# Designing a minibinder for anti-sigma B factor

The target was anti-sigma B factor from Thalassobacter.

Target sequence: MSPQTLIDCAFPGTFAHVSDHLKKLQVELERNAVEPEPKDDILIVLAELLNNIVEHGYCASGKGNIHLTVHAHKRPDKNAVYIRTVDQGPPVPADALIGASLPSLTKDIQDMPEGGFGWFMIHTLTDSINYERIDDENRFTCCVGF

Starting binder: NEYNERIVDESVEHLVHRLLLSPEEIEFAKSELQKVAADFEAAFPEPTEETHAIALFVLGLAAIPVARTVLRMQSEREKQ

Structure prediction before any mutation:
């Protein structure tokens, strides 16, 4: 089965535009009959990912775009939704990505890596996450299987 | 326990910013995470560095079903 594009667009990296695109994705997932629980998980993942980009990349400047692509794939064993984002913010620190894998059992909450709850939620809810820093861009790919 | 209360407050604030919670949704999220913290404190009454780390992990996991329920509350509101 060929992948189906649910969203492919670029928008300013602001909290207001993030909110608008979360609503757009909710509509597209419902139109594509995605069940309530995977729909909720996909929306949580996107909310965390997009807000991380705005908060850490663009919040102070108010400048920059996010390119968002969401595809639905049918697989022999399960369905999947792929989320890809591209932004031109600063590189994501390795410490933030480590915190997103597992909260430290030995750290105080004040020592939690930047965006720790958000990255933790993304890792918990996705089958995979991939991050690349190429040509001064952050490129994320996430897969939510169901 | 003061440490667990801080985790609950920061988790709720995180959800508020990420999912744009209404006052009703804030009350729900706080109440649910406070219940989890209370259960944890009953199981682990001594606040140590190790129990703090475990509490952070447990409350972080609890935030996921809370977030799912909030999204359903928001979806039901939009349909009305």
């Amino acid at each position: 089965m060929s992948p189906q594009t649910l969203i492919d667009c670029a928008f300013p990296g602001t909290f207001a535009h993030v909110s608008d695109h979360l609503k757009k994705l909710q509509v597209e997932l419902e139109r594509n009959a995605v069940e309530p629980e995977p729909k909720d998980d996909i929306l949580i993942v996107l909310a965390e990912l997009l807000n991380n980009i705005v908060e850490h990349g663009y919040c102070a400047s108010g400048k920059g775009n996010i390119h968002l692509t969401v595809h639905a794939h049918k697989r022999p064993d399960k369905n999947a939704v792929y989320i890809r984002t591209v932004d031109q913010g600063p590189p994501v620190p390795a410490d933030a990505l480590i915190g997103a894998s597992l909260p430290s059992l030995t750290k105080d909450i004040q020592d939690m890596p930047e965006g720790g709850f958000g990255w933790f939620m993304i890792h918990t809810l996705t089958d995979s996450i991939n991050y690349e820093r190429i040509d001064d861009e952050n490129r994320f790919t996430c897969c939510v299987g169901f | 326990n003061e440490y667990n209360e801080r985790i609950v407050d920061e988790s709720v604030e995180h959800l508020v910013h990420r999912l744009l919670l209404s006052p009703e949704e804030i009350e729900f999220a706080k109440s649910e995470l406070q219940k989890v913290a209370a259960d944890f404190e009953a199981a682990f009454p001594e606040p140590t560095e190790e129990t703090h780390a475990i509490a952070l992990f447990v409350l972080g996991l609890a935030a996921i079903p809370v977030a799912r329920t909030v999204l359903r509350m928001q979806s039901e509101r939009e349909k009305q």

All structures and outcomes here were computed rather than measured, so every statement about binding is a prediction.

## Helix 1 and the middle of helix 3

The first variant was Y3H. The binder's Tyr3, on helix 1, only grazed the target's Lys107, Asp108 and Ile109. In silico, the variant matched the starting design, which stayed in place. His3 held no steady contact, suggesting that little depended on this ring, although the binder's Ser75 picked up a hydrogen bond to target Gln26.

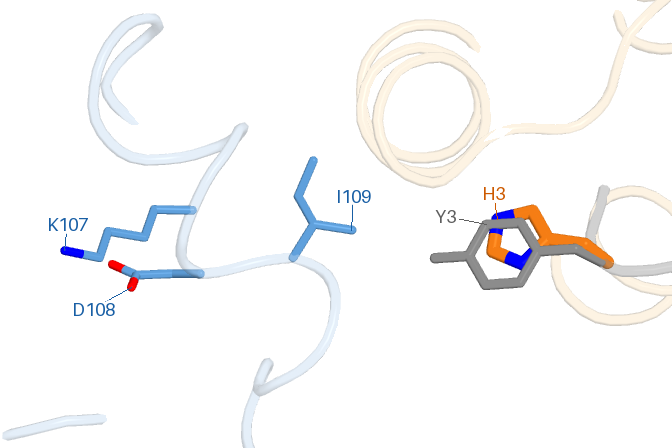
Y3H beside target Lys107, Asp108 and Ile109, with the old side chain gray, the new one orange and target residues blue. Dashes in these pictures mark polar contacts in a single prediction; the discussion ignores those that don't recur across predictions.

Next came S22N/G60Q. The binder's Ser22, in a loop, had no steady partner, while Gly60 on helix 3 brushed target Phe117 and Phe120. This pair outperformed the start in silico and was carried forward. Asn22 also lacked a partner, but Gln60 packed against both rings. It plausibly filled space that glycine left empty, though the swaps were not tested separately.

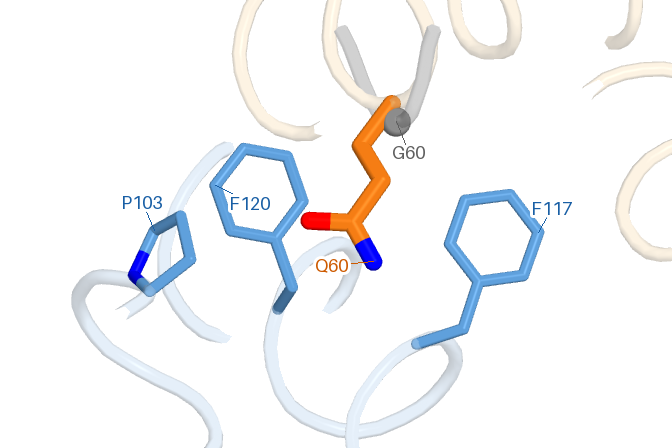
G60Q with target Pro103, Phe117 and Phe120.

I64M changed a helix 3 residue that rested on target Met121, Thr124 and Leu125. The variant badly underperformed the best design so far in silico. It could not be placed reliably on the target, so there were no new contacts to read. Methionine is also hydrophobic, which suggests that isoleucine's compact, branched shape mattered.

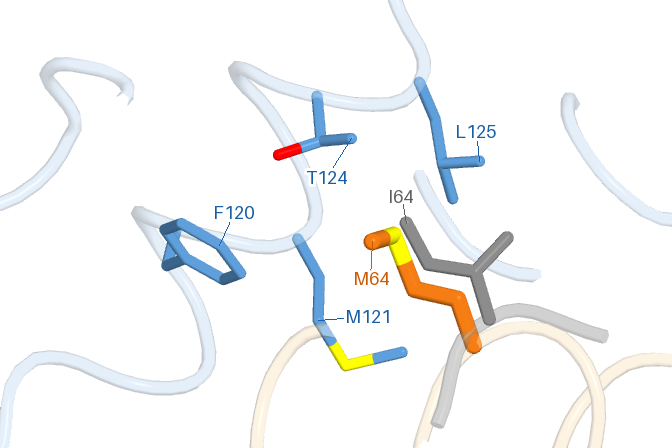
I64M with target Phe120, Met121, Thr124 and Leu125.

E49L/F57D altered two more helix 3 positions. Glu49 had lightly touched target Leu105, and Phe57 had packed against target Pro103 and Phe120. In silico, the pair underperformed and was dropped. Leu49 just reached target Lys107, Asp57 lay against target Leu102 instead, and the binder's Ala53 lost its packing on target Leu105. Putting a carboxylate on a hydrophobic patch was a likely cost, but either swap could have contributed.

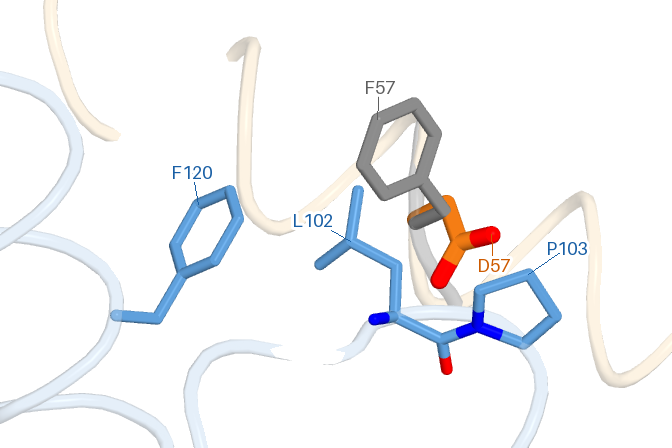
F57D with target Leu102, Pro103 and Phe120.

## The far end of helix 3

R68F replaced a binder arginine that formed salt bridges with target Glu37 and Asp41 and leaned on target Asp40. The variant underperformed by a wide margin in silico. The model found no convincing way to dock it, probably because a neutral ring cannot pair with this cluster of negative charges.

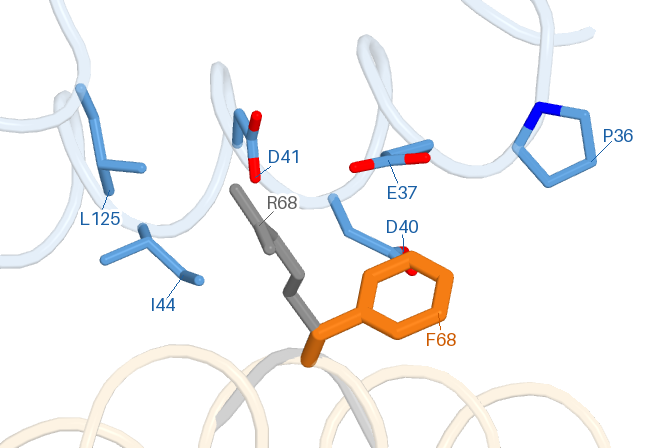
R68F, laid onto the earlier design's pose, with target Pro36, Glu37, Asp40, Asp41, Ile44 and Leu125.

E78L sat near the binder's C-terminus, where Glu78 made only glancing contact with target Gln26. The result was level with the best design so far in silico, and the swap was not kept. Leu78 had no lasting partner, as might be expected at the rim of an interface.

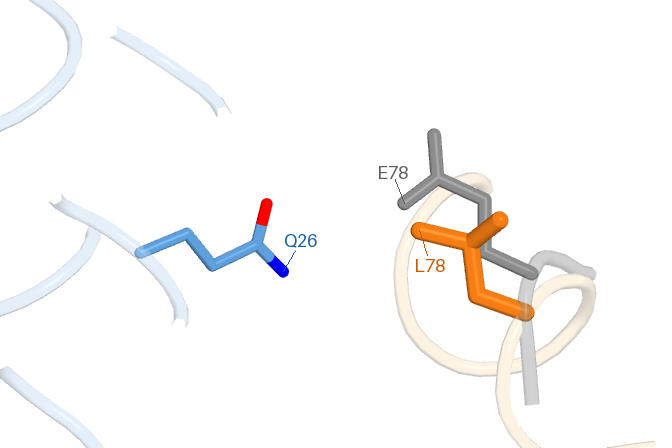
E78L near target Gln26.

## Charged contacts and their hydrophobic neighbors

In R18E/F57L, the binder's Arg18 on helix 1 had formed salt bridges with target Glu48 and Glu55, hydrogen-bonded to target Asn52, and packed against target Glu48 and Asn51. Phe57 had rested on target Pro103 and Phe120. This variant underperformed in silico. Leu57 kept both partners, whereas Glu18, despite retaining the packing and hydrogen-bonding to Asn51, put a negative charge beside the two glutamates. Repulsion in place of attraction seems the likelier explanation, although the smaller Leu57 may have played a part.

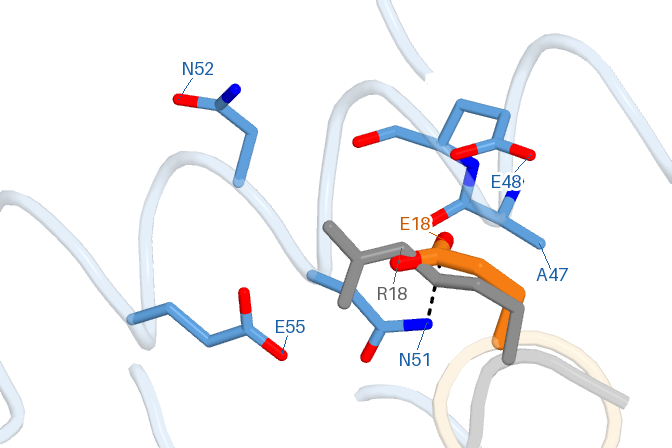
R18E with target Ala47, Glu48, Asn51, Asn52 and Glu55.

I64R/R72N returned to helix 3, where Ile64 sat on target Met121, Thr124 and Leu125 and Arg72 made a salt bridge to target Asp40. In silico, it underperformed severely. No trustworthy complex emerged. Forcing a long, charged side chain into a mostly hydrophobic site and removing a salt bridge could both have hurt, and the former fits the earlier intolerance of methionine there.

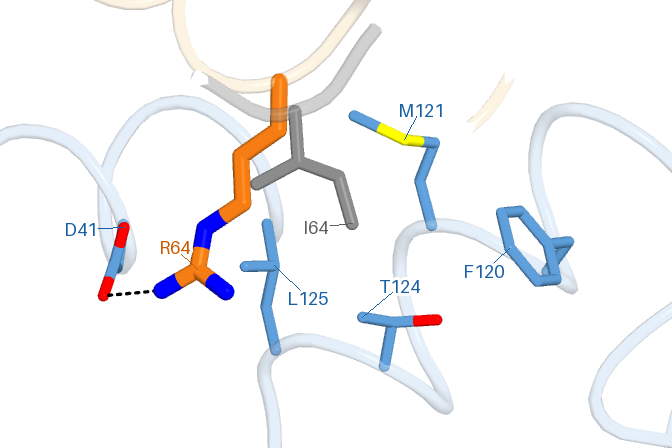
I64R with target Asp41, Phe120, Met121, Thr124 and Leu125.

## The loop after helix 1 and the packing on helix 3

L20F enlarged a binder loop residue that had only skimmed target Ser19. This single swap outperformed the best design so far in silico and took its place. Phe20 lay across target Val18, Ser19 and Leu22, apparently reaching a surface that leucine could not cover. Nearby, the binder's Arg18 gained a hydrogen bond to the backbone of target Glu48, and another from its own backbone to target Asn51. The ring may therefore have helped seat the loop, although the binder's Ala53 lost contact with target Leu105.

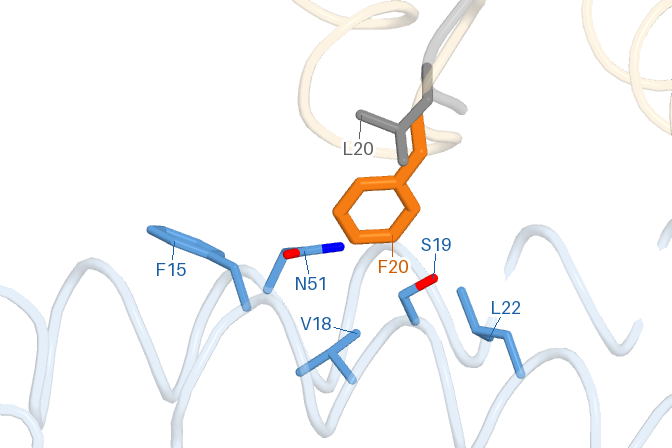
L20F with target Phe15, Val18, Ser19, Leu22 and Asn51.

A63I/L71F added bulk at two helix 3 positions, with Ala63 packed against target Phe117 and Leu71 against target Asp40 and Ile44. The pair heavily underperformed in silico. Its position on the target became uncertain. One or both larger side chains may have crowded surfaces that already fitted closely.

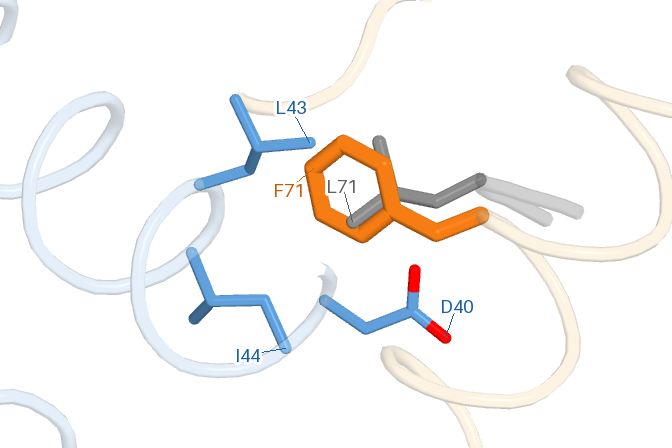
L71F with target Asp40, Leu43 and Ile44.

## Around target Phe117 and the binder loop

E10M/S11I changed neighbors on helix 1. Glu10 had no regular partner, and Ser11 packed against target Phe117. In silico, this variant outperformed the best design so far, and both swaps were kept. Met10 reached target Ile109, while Ile11 offered Phe117 a larger nonpolar surface. Better burial of these hydrophobic residues probably helped, but the credit cannot be divided.

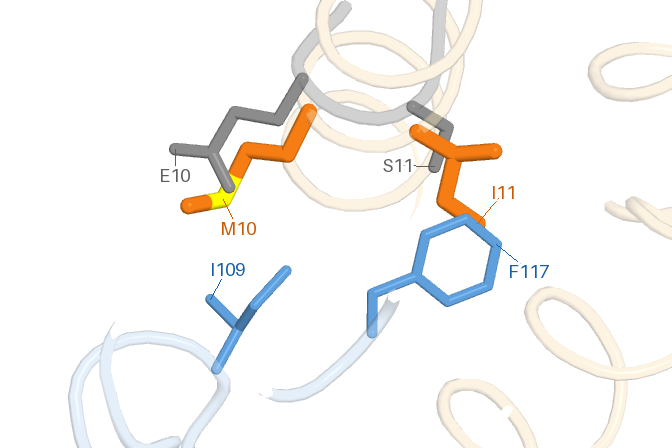
S11I and E10M with target Ile109 and Phe117.

F20L/Q60M took the binder's Phe20 off target Val18, Ser19 and Leu22, and replaced Gln60, which lay on target Phe117 and Phe120. It roughly tied in silico and was not adopted. Leu20 again only skimmed Ser19, and the backbone hydrogen bond from binder Arg18 to target Asn51 vanished. Meanwhile, Met60 kept both rings and added target Met112, and the binder's Met10 reached Phe117. Since leucine was already the poorer choice at position 20, the methionine may have offset that loss.

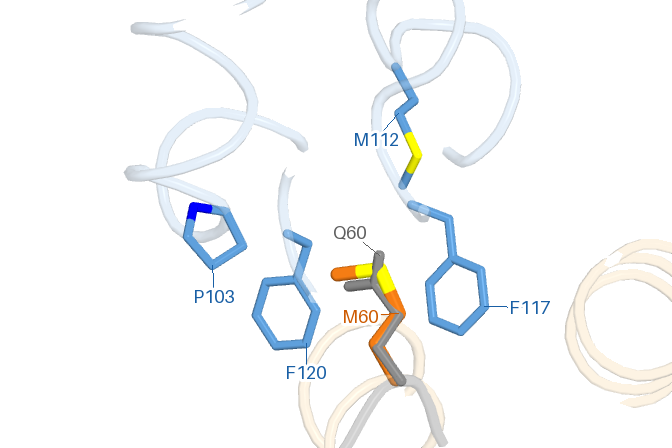
Q60M with target Pro103, Met112, Phe117 and Phe120.

M10F/L61N involved the binder's Met10, on target Ile109, and Leu61 of helix 3, on target Phe120. The combination outperformed in silico and became the best design so far. Phe10 spanned target Ile109 and Phe117, Asn61 kept only a faint contact with Phe120, and the binder's Ser75 gained a hydrogen bond to target Glu30. The added aromatic packing is a plausible reason. The contacts offer no clear benefit from Asn61, whose separate effect is unknown.

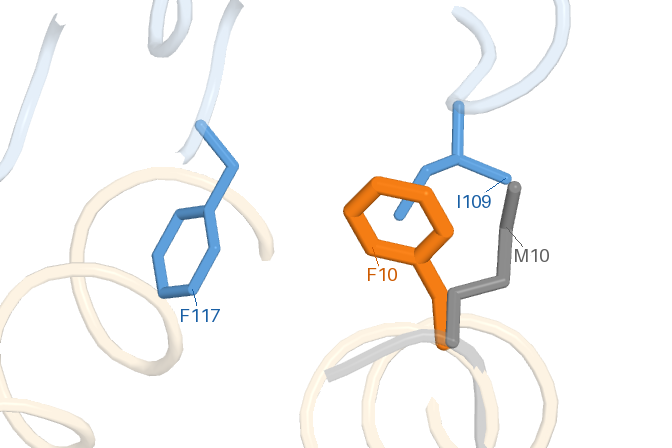
M10F with target Ile109 and Phe117.

F10E/F20Q replaced two binder rings: Phe10, on target Ile109 and Phe117, and Phe20, on target Val18, Ser19 and Leu22. In silico, the variant underperformed sharply. Glu10 kept only Ile109, and Gln20 hardly reached Ser19. Three polar links also disappeared: binder Arg18's backbone to target Asn51, binder Glu49 to target Lys107, and binder Ser75 to target Glu30. Uncovering two hydrophobic patches seemingly loosened the wider interface.

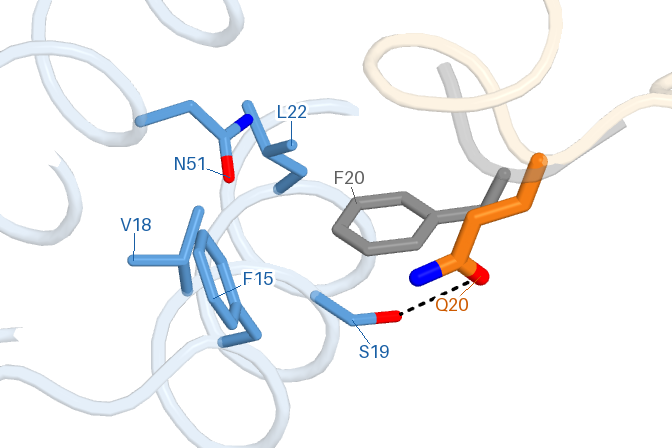
F20Q with target Phe15, Val18, Ser19, Leu22 and Asn51.

F10A/F20D put shorter side chains at the same two packing sites. It underperformed the best design so far by a large margin in silico. Ala10 touched only target Ile109, Asp20 had no stable partner, and the hydrogen bonds to target Asn51 and Glu30 were lost. Lost ring coverage was again the likely cause, though each position's share is unknown.

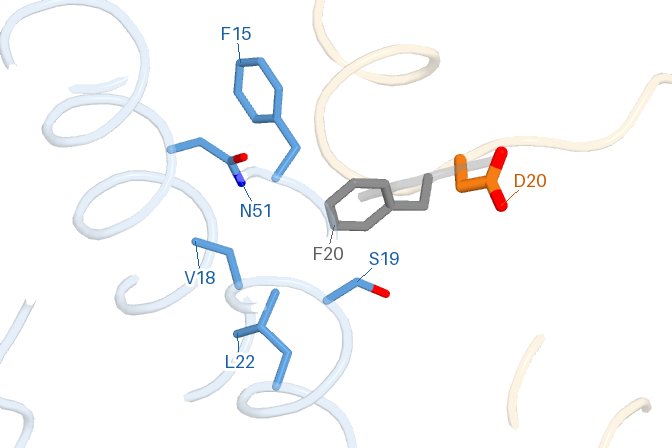
F20D with target Phe15, Val18, Ser19, Leu22 and Asn51.

E13Q/F20L paired a swap at helix 1's Glu13, which had no steady target contact, with removal of the ring on target Val18, Ser19 and Leu22. The variant underperformed in silico and was set aside. Gln13 found no partner, and Leu20 just grazed Ser19. The binder's Phe10 gained target Met112, but the links to target Asn51, Lys107 and Glu30 went missing. Losing Phe20 was the probable cause, in line with the isolated L20F result.

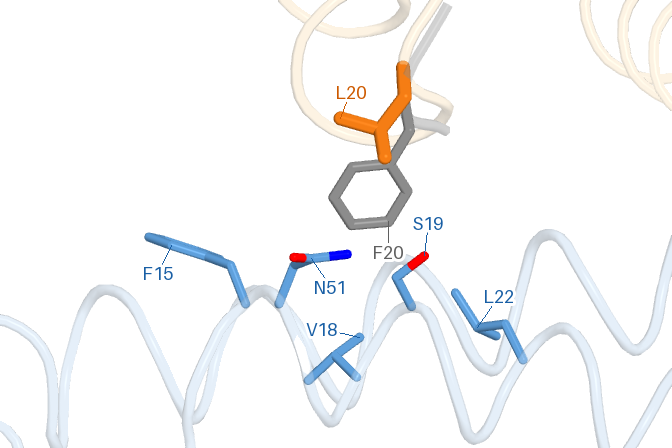
F20L with target Phe15, Val18, Ser19, Leu22 and Asn51.

## What this target wants from a binder

The best design overall was the M10F/L61N variant, carrying E10F/S11I/L20F/S22N/G60Q/L61N relative to the start. It far outperformed the starting binder in silico, with a confidently predicted interface.

Final binder: NEYNERIVDFIVEHLVHRLFLNPEEIEFAKSELQKVAADFEAAFPEPTEETHAIALFVLQNAAIPVARTVLRMQSEREKQ

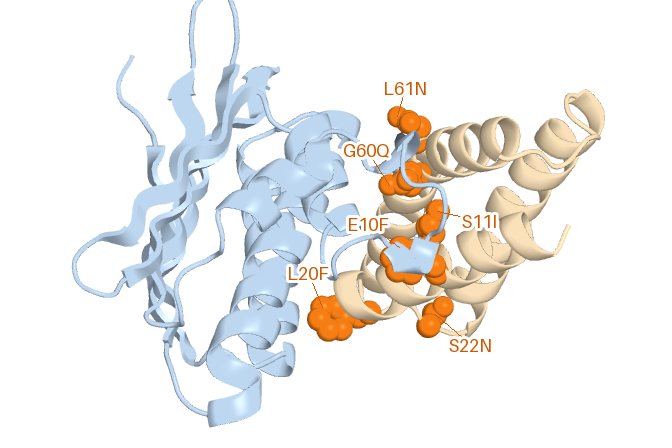
The final complex, with the target pale blue, the binder pale orange and side chains that differ from the start as orange spheres.

The predictions favored an aromatic ring at binder position 20, covering target Val18, Ser19 and Leu22, and this was the only gain traced to a single swap. They also favored nonpolar packing around target Ile109, Phe117 and Phe120, supplied by binder Phe10, Ile11 and Phe57, with a long side chain such as glutamine or methionine at position 60.

The acidic patches were best met with arginine: binder Arg18 facing target Glu48 and Glu55, Arg68 facing target Glu37 and Asp41, and Arg72 facing target Asp40. Of these, only Arg68 was tested alone. Binder His14, never varied, hydrogen-bonded to target Glu48 and packed on target Phe117.

Along helix 3, the predictions favored keeping the branched Ile64 and not enlarging Ala63 and Leu71 together. Other things to avoid were removing or reversing those positive charges, placing an acid at position 57, and trading the rings at 10 and 20 for small or polar side chains. The swaps tried at peripheral positions 3 and 78 made little predicted difference.